# Side-chain substitutions in a minibinder against an AP-1 GAE domain

The target is the GAE domain of AP-1 complex subunit gamma-2 from Arabidopsis thaliana.

Target sequence: AAYPSIVAFESSSLKIEFNFTKQSENPQTTDIVANFINLTPNVYTEFLFQAAVPKFLQLHLDPASSNSLPANGNIKQTMRVTNSQKGKKPIVMRMRVGYKINGKDVLEEGQINNFP

Starting minibinder sequence: MTLKRLVKLAKLYQKNNQELSPKDKKEFLKAVDKFGVWQVFYFDGKEWFEIEFDNKKDADKEFKKIEKKYDDNEDDWMLNAALKPVPKGVDYQ

Here is the predicted structure of the unmutated complex.
Amino acid sequence: AAYPSIVAFESSSLKIEFNFTKQSENPQTTDIVANFINLTPNVYTEFLFQAAVPKFLQLHLDPASSNSLPANGNIKQTMRVTNSQKGKKPIVMRMRVGYKINGKDVLEEGQINNFP
Amino acid sequence: MTLKRLVKLAKLYQKNNQELSPKDKKEFLKAVDKFGVWQVFYFDGKEWFEIEFDNKKDADKEFKKIEKKYDDNEDDWMLNAALKPVPKGVDYQ
Repeated sequence: AAYPSIVAFESSSLKIEFNFTKQSENPQTTDIVANFINLTPNVYTEFLFQAAVPKFLQLHLDPASSNSLPANGNIKQTMRVTNSQKGKKPIVMRMRVGYKINGKDVLEEGQINNFP
Repeated sequence: MTLKRLVKLAKLYQKNNQELSPKDKKEFLKAVDKFGVWQVFYFDGKEWFEIEFDNKKDADKEFKKIEKKYDDNEDDWMLNAALKPVPKGVDYQ
């Protein structure tokens, strides 16, 4: 990994970690593996991670490999952020996750500003 | 490409820690495009908005309109959107 991982979000139900992978091609691009960790003994269904970034950033969010987050388990989703003002402005991201527990909707939102 | 094939590739992708061969990843992305929806998702500094489209072209067009609408805003770094290629209603279990 190019940088230490960060805890992007944590609640009583969900922990999100960002792991940084090698950036061999474009120095302005940060490659991220998001790890969504289910902190409960309940399966989460219809799991959806959404993110938005400021205009000077370009976000590419790869398709999720699963919309079901196993009880006490985890799933991953890759993405990349290109920062046209690297060295001047840091990466900032707002996120929203939605999921169901036993048919009940849960919606969690946060801002992520601890990127390296 | 079939929905059954998409599910098989998605399970492999998850099992292999978000890795697939280049050929399988290309096939997976094509399947997601075929069976998914495209979503423009943005935060305008106050609240979240989402708009769904059946095709990438229309989603890209709307995304550009939103970028232009918020071009000179003080909070302009909070307005960029991500497209969602994840298939709606597909259970990968």

All structures and outcomes described here are computational predictions that have not been tested experimentally.

## 1. Q18->H + F41->T

Q18->H + F41->T is predicted to be harmless but no improvement, so the starting design remains the parent sequence. In a binder loop, histidine preserves the glutamine's hydrogen bond to target S65. On strand 1, threonine only grazes target Q50 and A51, where phenylalanine packs, and loses R96. The binder resettles, which may offset the missing ring.

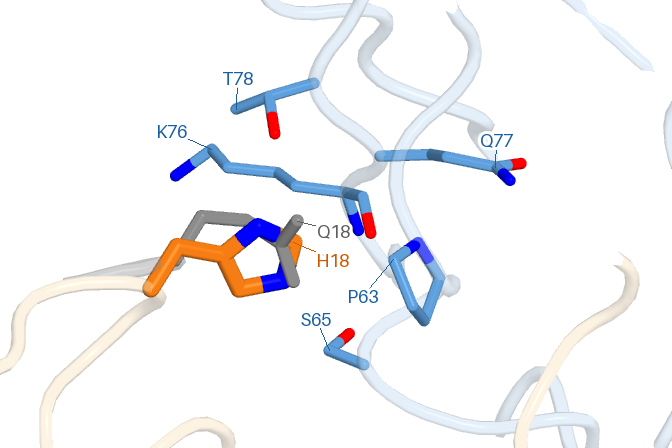
Q18->H near target S65, K76 and Q77, with the old side chain gray, the new one orange and target residues blue. These views use one predicted model apiece and draw its polar contacts as dashes; a bond that most other predictions lack is treated as absent in the text.

## 2. W48->L + N80->I

W48->L + N80->I scores level with the parent sequence and is not kept. On strand 2, leucine covers less of the target than tryptophan, retaining R96 and E109. On strand 3, the asparagine's hydrogen bonds to the target backbone give way to nonpolar contact with target L59. A new salt bridge from binder K25 to target D62 may compensate.

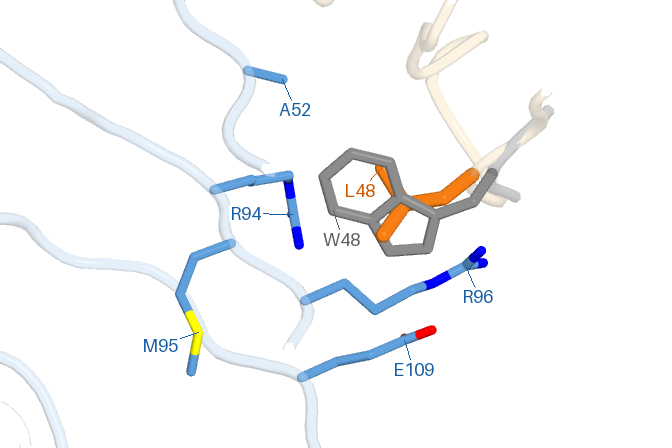
W48->L beside target A52, R94, M95, R96 and E109.

## 3. Q14->S + L29->R + K84->F

With Q14->S + L29->R + K84->F, the modelled interaction is about as strong as before, and the parent sequence stands. The binder moves, bringing the serine against target K76. Arginine trades the leucine's packing against target P63 for a salt bridge to D62, while phenylalanine leaves target L48 for Q50, A51 and L61.

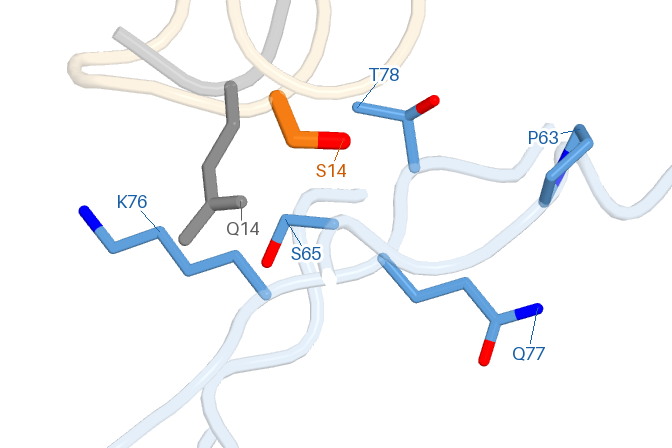
Q14->S near target S65 and K76, with the old binder superimposed on the new pose.

## 4. M78->V + V86->E

M78->V + V86->E is predicted to be tolerated, without gain, and is set aside. Methionine on strand 3 meets only target R94, whereas valine in the repositioned binder also reaches A52, V53 and P54. Other contacts lapse, perhaps cancelling any benefit. Binder position 86 has no lasting partner on the target in either form.

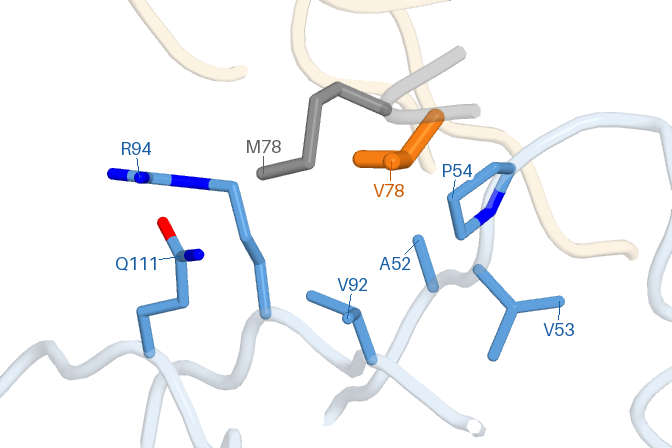
M78->V among target A52, V53, P54 and R94.

## 5. Y70->F

Y70->F is predicted to be helpful and enters the parent sequence. The tyrosine on helix 3 only brushes target K55, whereas phenylalanine forms a backbone hydrogen bond with it. The lysine's salt bridge also passes from binder D71 to D72. Since the substitution merely removes a hydroxyl, the benefit probably comes from how this segment settles around the lysine.

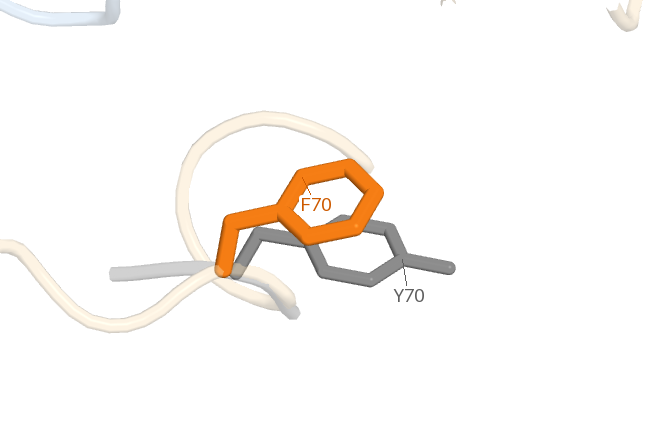
Y70->F, with no target residue near enough to be drawn.

## 6. F28->V + K84->Y

F28->V + K84->Y scores below the parent sequence and is dropped. On helix 2, valine exchanges faint contact with target P63 and A64 for packing against S65. Tyrosine reaches target L48 and Q50, where lysine has no steady partner. However, the binder shifts and its Y13, Q14 and Q18 each lose a contact, which may outweigh the additions.

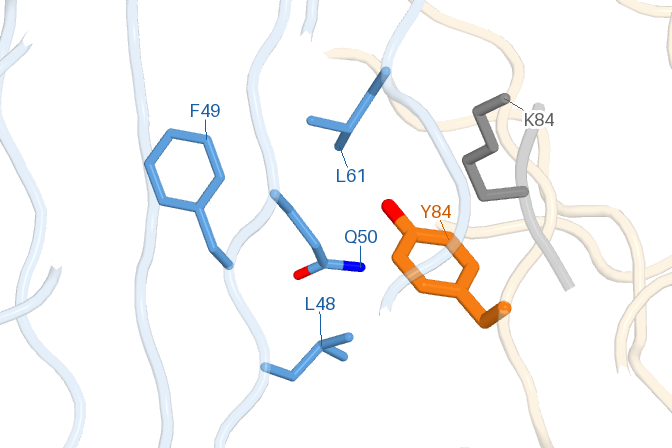
K84->Y near target L48, F49, Q50 and L61, with the old binder superimposed on the new pose.

## 7. D71->E + D76->L

D71->E + D76->L is expected to enhance affinity greatly, and both substitutions are carried forward. Neither loop aspartate holds the target steadily in the parent sequence. Now glutamate makes a backbone hydrogen bond to target K55, and leucine lies against the same lysine, whose long hydrocarbon stem suits a nonpolar neighbour. The binder also reseats, bringing its Y13 onto target P63 and its W77 onto target A52. The gain cannot be assigned to either substitution alone.

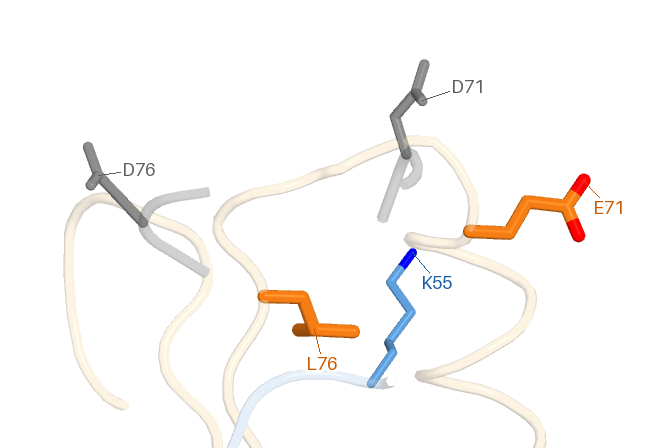
D71->E + D76->L around target K55, with the old binder superimposed on the new pose.

## 8. N17->L + W77->Q + Q93->Y

N17->L + W77->Q + Q93->Y is predicted to be severely damaging and is rejected. On strand 3, glutamine hydrogen-bonds to target R94 but gives up the tryptophan's reach to V92, M93 and Q111. Leucine finds no stable contact, and the terminal tyrosine moves onto target P63, from which binder Y13 detaches as the complex rearranges. Either loss could contribute.

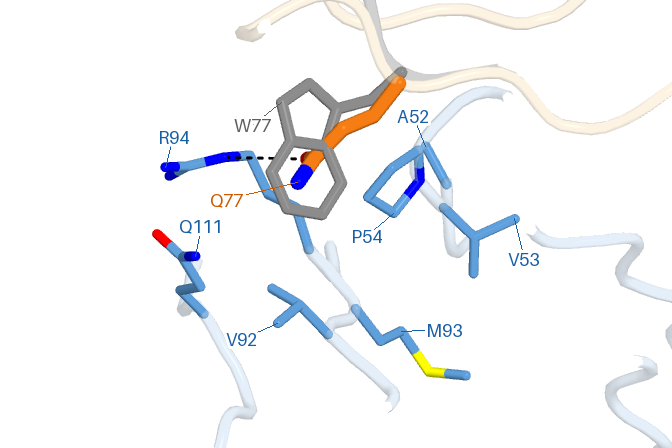
W77->Q facing target A52, P54, V92, M93, R94 and Q111.

## 9. Q18->G + Q93->N

With Q18->G + Q93->N, the modelled interaction gets slightly stronger, and this variant becomes the parent sequence. Glycine surrenders hydrogen bonds to target Q77 and T78, but binder Q14 and N17 gain others to target S66 and S65, possibly because the loop is freer. At the binder's terminus, asparagine turns a glancing contact with target N67 into a hydrogen bond.

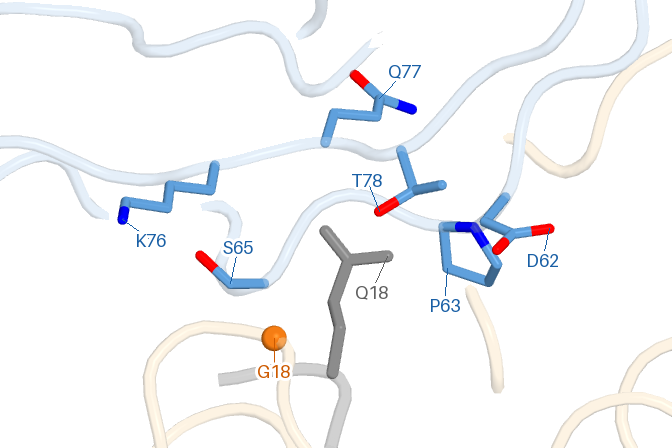
Q18->G near target S65, K76, Q77 and T78.

## 10. L76->Y

L76->Y is predicted to be neutral, so leucine stays. The larger ring only skims target V53, P54 and K55, in place of the leucine's closer contact with K55. Snug packing at this binder loop position therefore appears dispensable, although adjustments elsewhere may mask a cost.

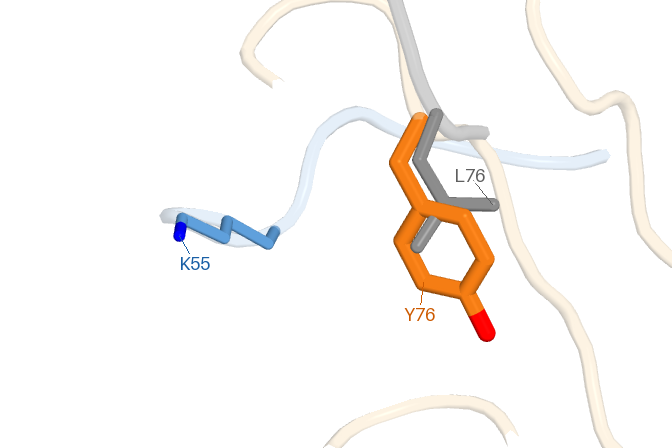
L76->Y beside target K55.

## 11. D33->E + W77->D

D33->E + W77->D scores about the same as the parent sequence, which is retained. Binder position 33 makes no steady contact either way. Aspartate loses the tryptophan's packing against target V92 and M93 but keeps A52, V53 and P54 and forms a salt bridge with R94. Charge pairing plausibly makes up for the smaller surface.

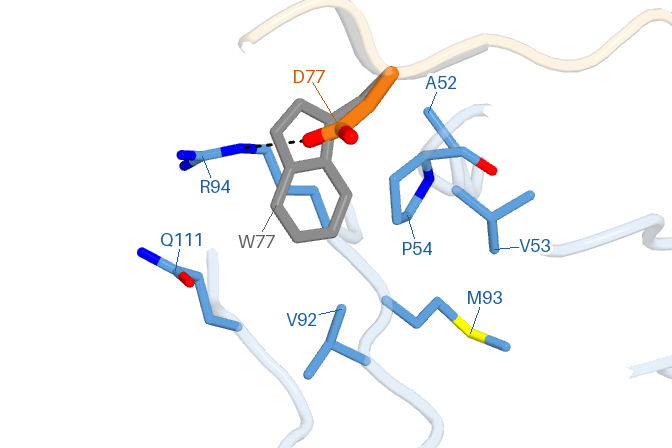
W77->D facing target A52, V53, P54 and R94.

## 12. W77->Y + M78->I

W77->Y + M78->I is expected to leave affinity unchanged and is not adopted. Tyrosine covers the same target patch as tryptophan, apart from M93. Isoleucine keeps the methionine's main-chain hydrogen bond with target V53, a strand-pairing interaction that involves no side-chain atoms.

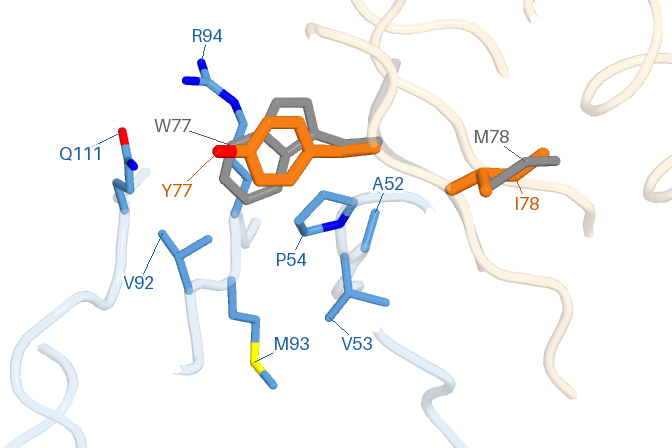
W77->Y + M78->I alongside target V53, P54, M93 and R94.

## 13. N17->G + L79->S + L83->I

N17->G + L79->S + L83->I is predicted to be advantageous, and all three join the parent sequence. On strand 3, serine replaces the leucine's packing against target A51, L59 and L61 with a hydrogen bond to the A51 backbone. Isoleucine maintains contact with target L48, while glycine gives up a hydrogen bond to target S65. The serine may help secure the strand, but its contribution is not isolated.

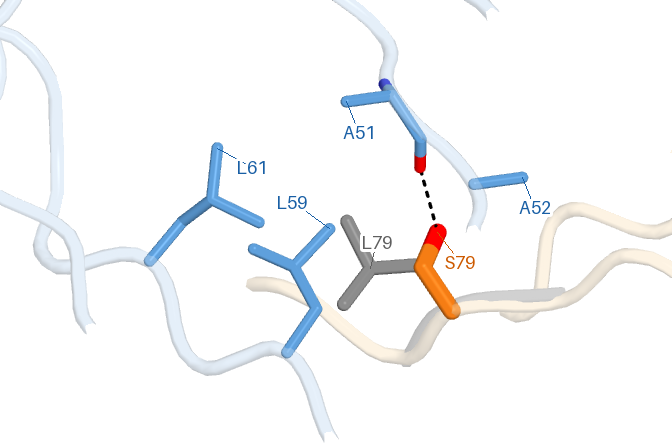
L79->S near target A51, A52, L59 and L61.

## 14. W77->Y

W77->Y on its own is predicted to be harmless, though it offers no advantage and tryptophan remains. Tyrosine again loses target M93 while holding A52, V53, P54, V92 and R94. A single aromatic ring seems sufficient for this largely nonpolar patch.

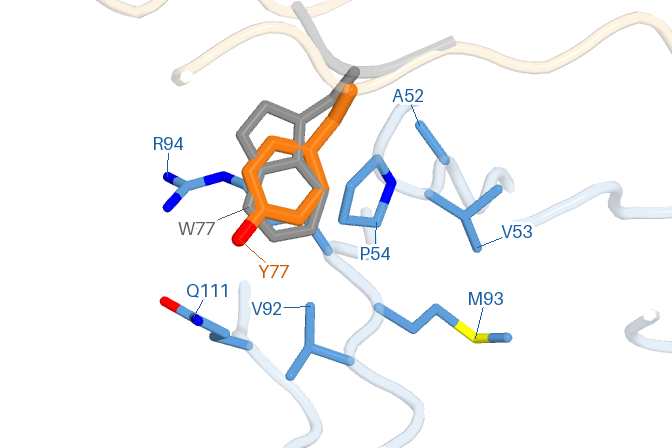
W77->Y against target A52, V53, P54, V92 and R94.

## 15. Q39->R + N73->Q + W77->M

Q39->R + N73->Q + W77->M scores on a par with the parent sequence and is not taken further. Flexible, nonpolar methionine reaches the same target residues as tryptophan, and glutamine preserves the loop's backbone hydrogen bond to target K55. Arginine still bonds to target Q50 but brings its positive charge close to R96, with no net penalty evident.

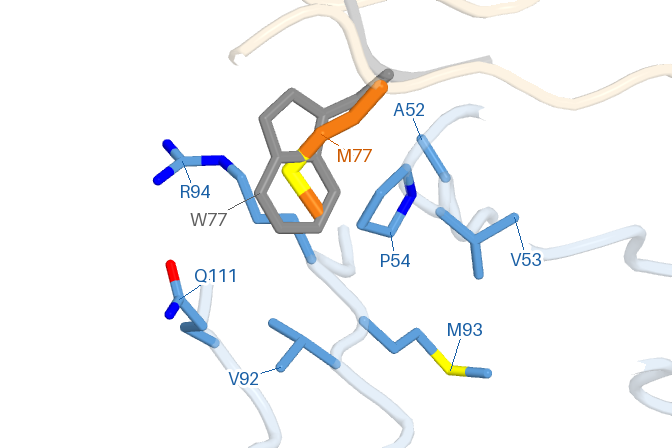
W77->M against target A52, P54, V92, M93 and R94.

## 16. W48->Y + A82->P

W48->Y + A82->P scores slightly above the parent sequence and replaces it. Where tryptophan rests against target A52 and R94, tyrosine hydrogen-bonds to R94 and lies against E109; its hydroxyl may suit these charged surroundings. Proline meets target P63, which alanine does not steadily reach. Either substitution could supply the small gain.

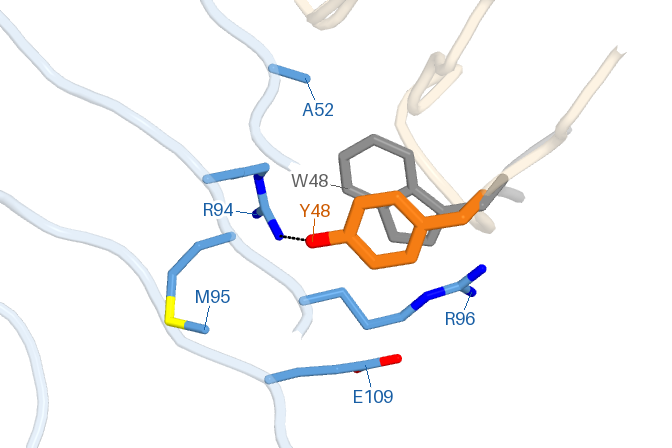
W48->Y beside target A52, R94, R96 and E109.

## 17. K25->Y + E50->G + W77->I

K25->Y + E50->G + W77->I is expected to reduce affinity sharply and is discarded. Glycine on strand 2 removes the glutamate's salt bridge to target R96 and hydrogen bond to Q50. Isoleucine loses target V92, M93 and Q111, while tyrosine gains a hydrogen bond to target D62. Because aspartate at binder position 77 is tolerated with a similarly small footprint, the missing glutamate is a likely contributor, though it is not tested alone.

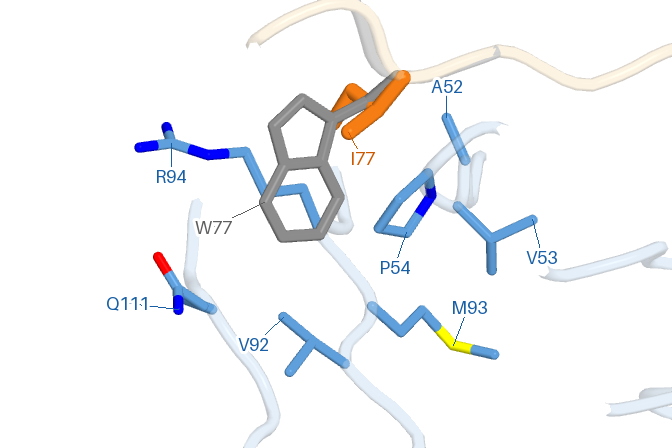
W77->I facing target A52, P54, V92, M93, R94 and Q111.

## The best design and what the target favors

Variant 16 is the best of the series and scores far above the starting design. It carries N17->G + Q18->G + W48->Y + Y70->F + D71->E + D76->L + L79->S + A82->P + L83->I + Q93->N.

Final sequence: MTLKRLVKLAKLYQKNGGELSPKDKKEFLKAVDKFGVWQVFYFDGKEYFEIEFDNKKDADKEFKKIEKKFEDNEDLWMSNAPIKPVPKGVDYN

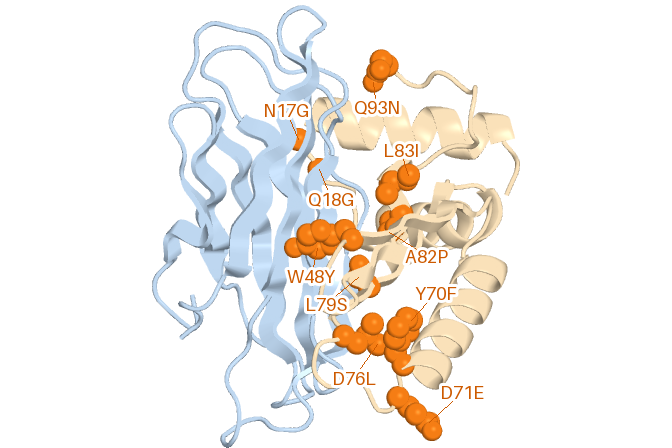
The final complex, with the target pale blue, the binder pale orange and side chains that differ from the start as orange spheres.

The predictions favor a binder strand hydrogen-bonded to the target backbone, with binder M78 pairing with target V53 and binder S79 bonding to target A51. They also favor enclosing target K55 with backbone hydrogen bonds from binder F70, E71 and N73, with leucine or tyrosine at position 76. The largest predicted gain follows substitutions in this loop.

Target P63 is best met by nonpolar and aromatic side chains, here binder Y13, F28, L29, V32, P82 and P85. The target's arginines take polar partners alongside aromatic packing: binder Y48 and F43 at R94, and binder E50 and F41 at R96. Glycine serves at binder positions 17 and 18. Binder position 77 accepts tryptophan, tyrosine or methionine across the patch around target P54 and V92, or an aspartate that pairs with target R94.

The predictions argue against combinations that pull binder Y13 off target P63 or S65, strip away binder E50, or put glutamine or isoleucine at position 77. Each of these cautions comes from a variant with several substitutions, so none is established for one residue alone.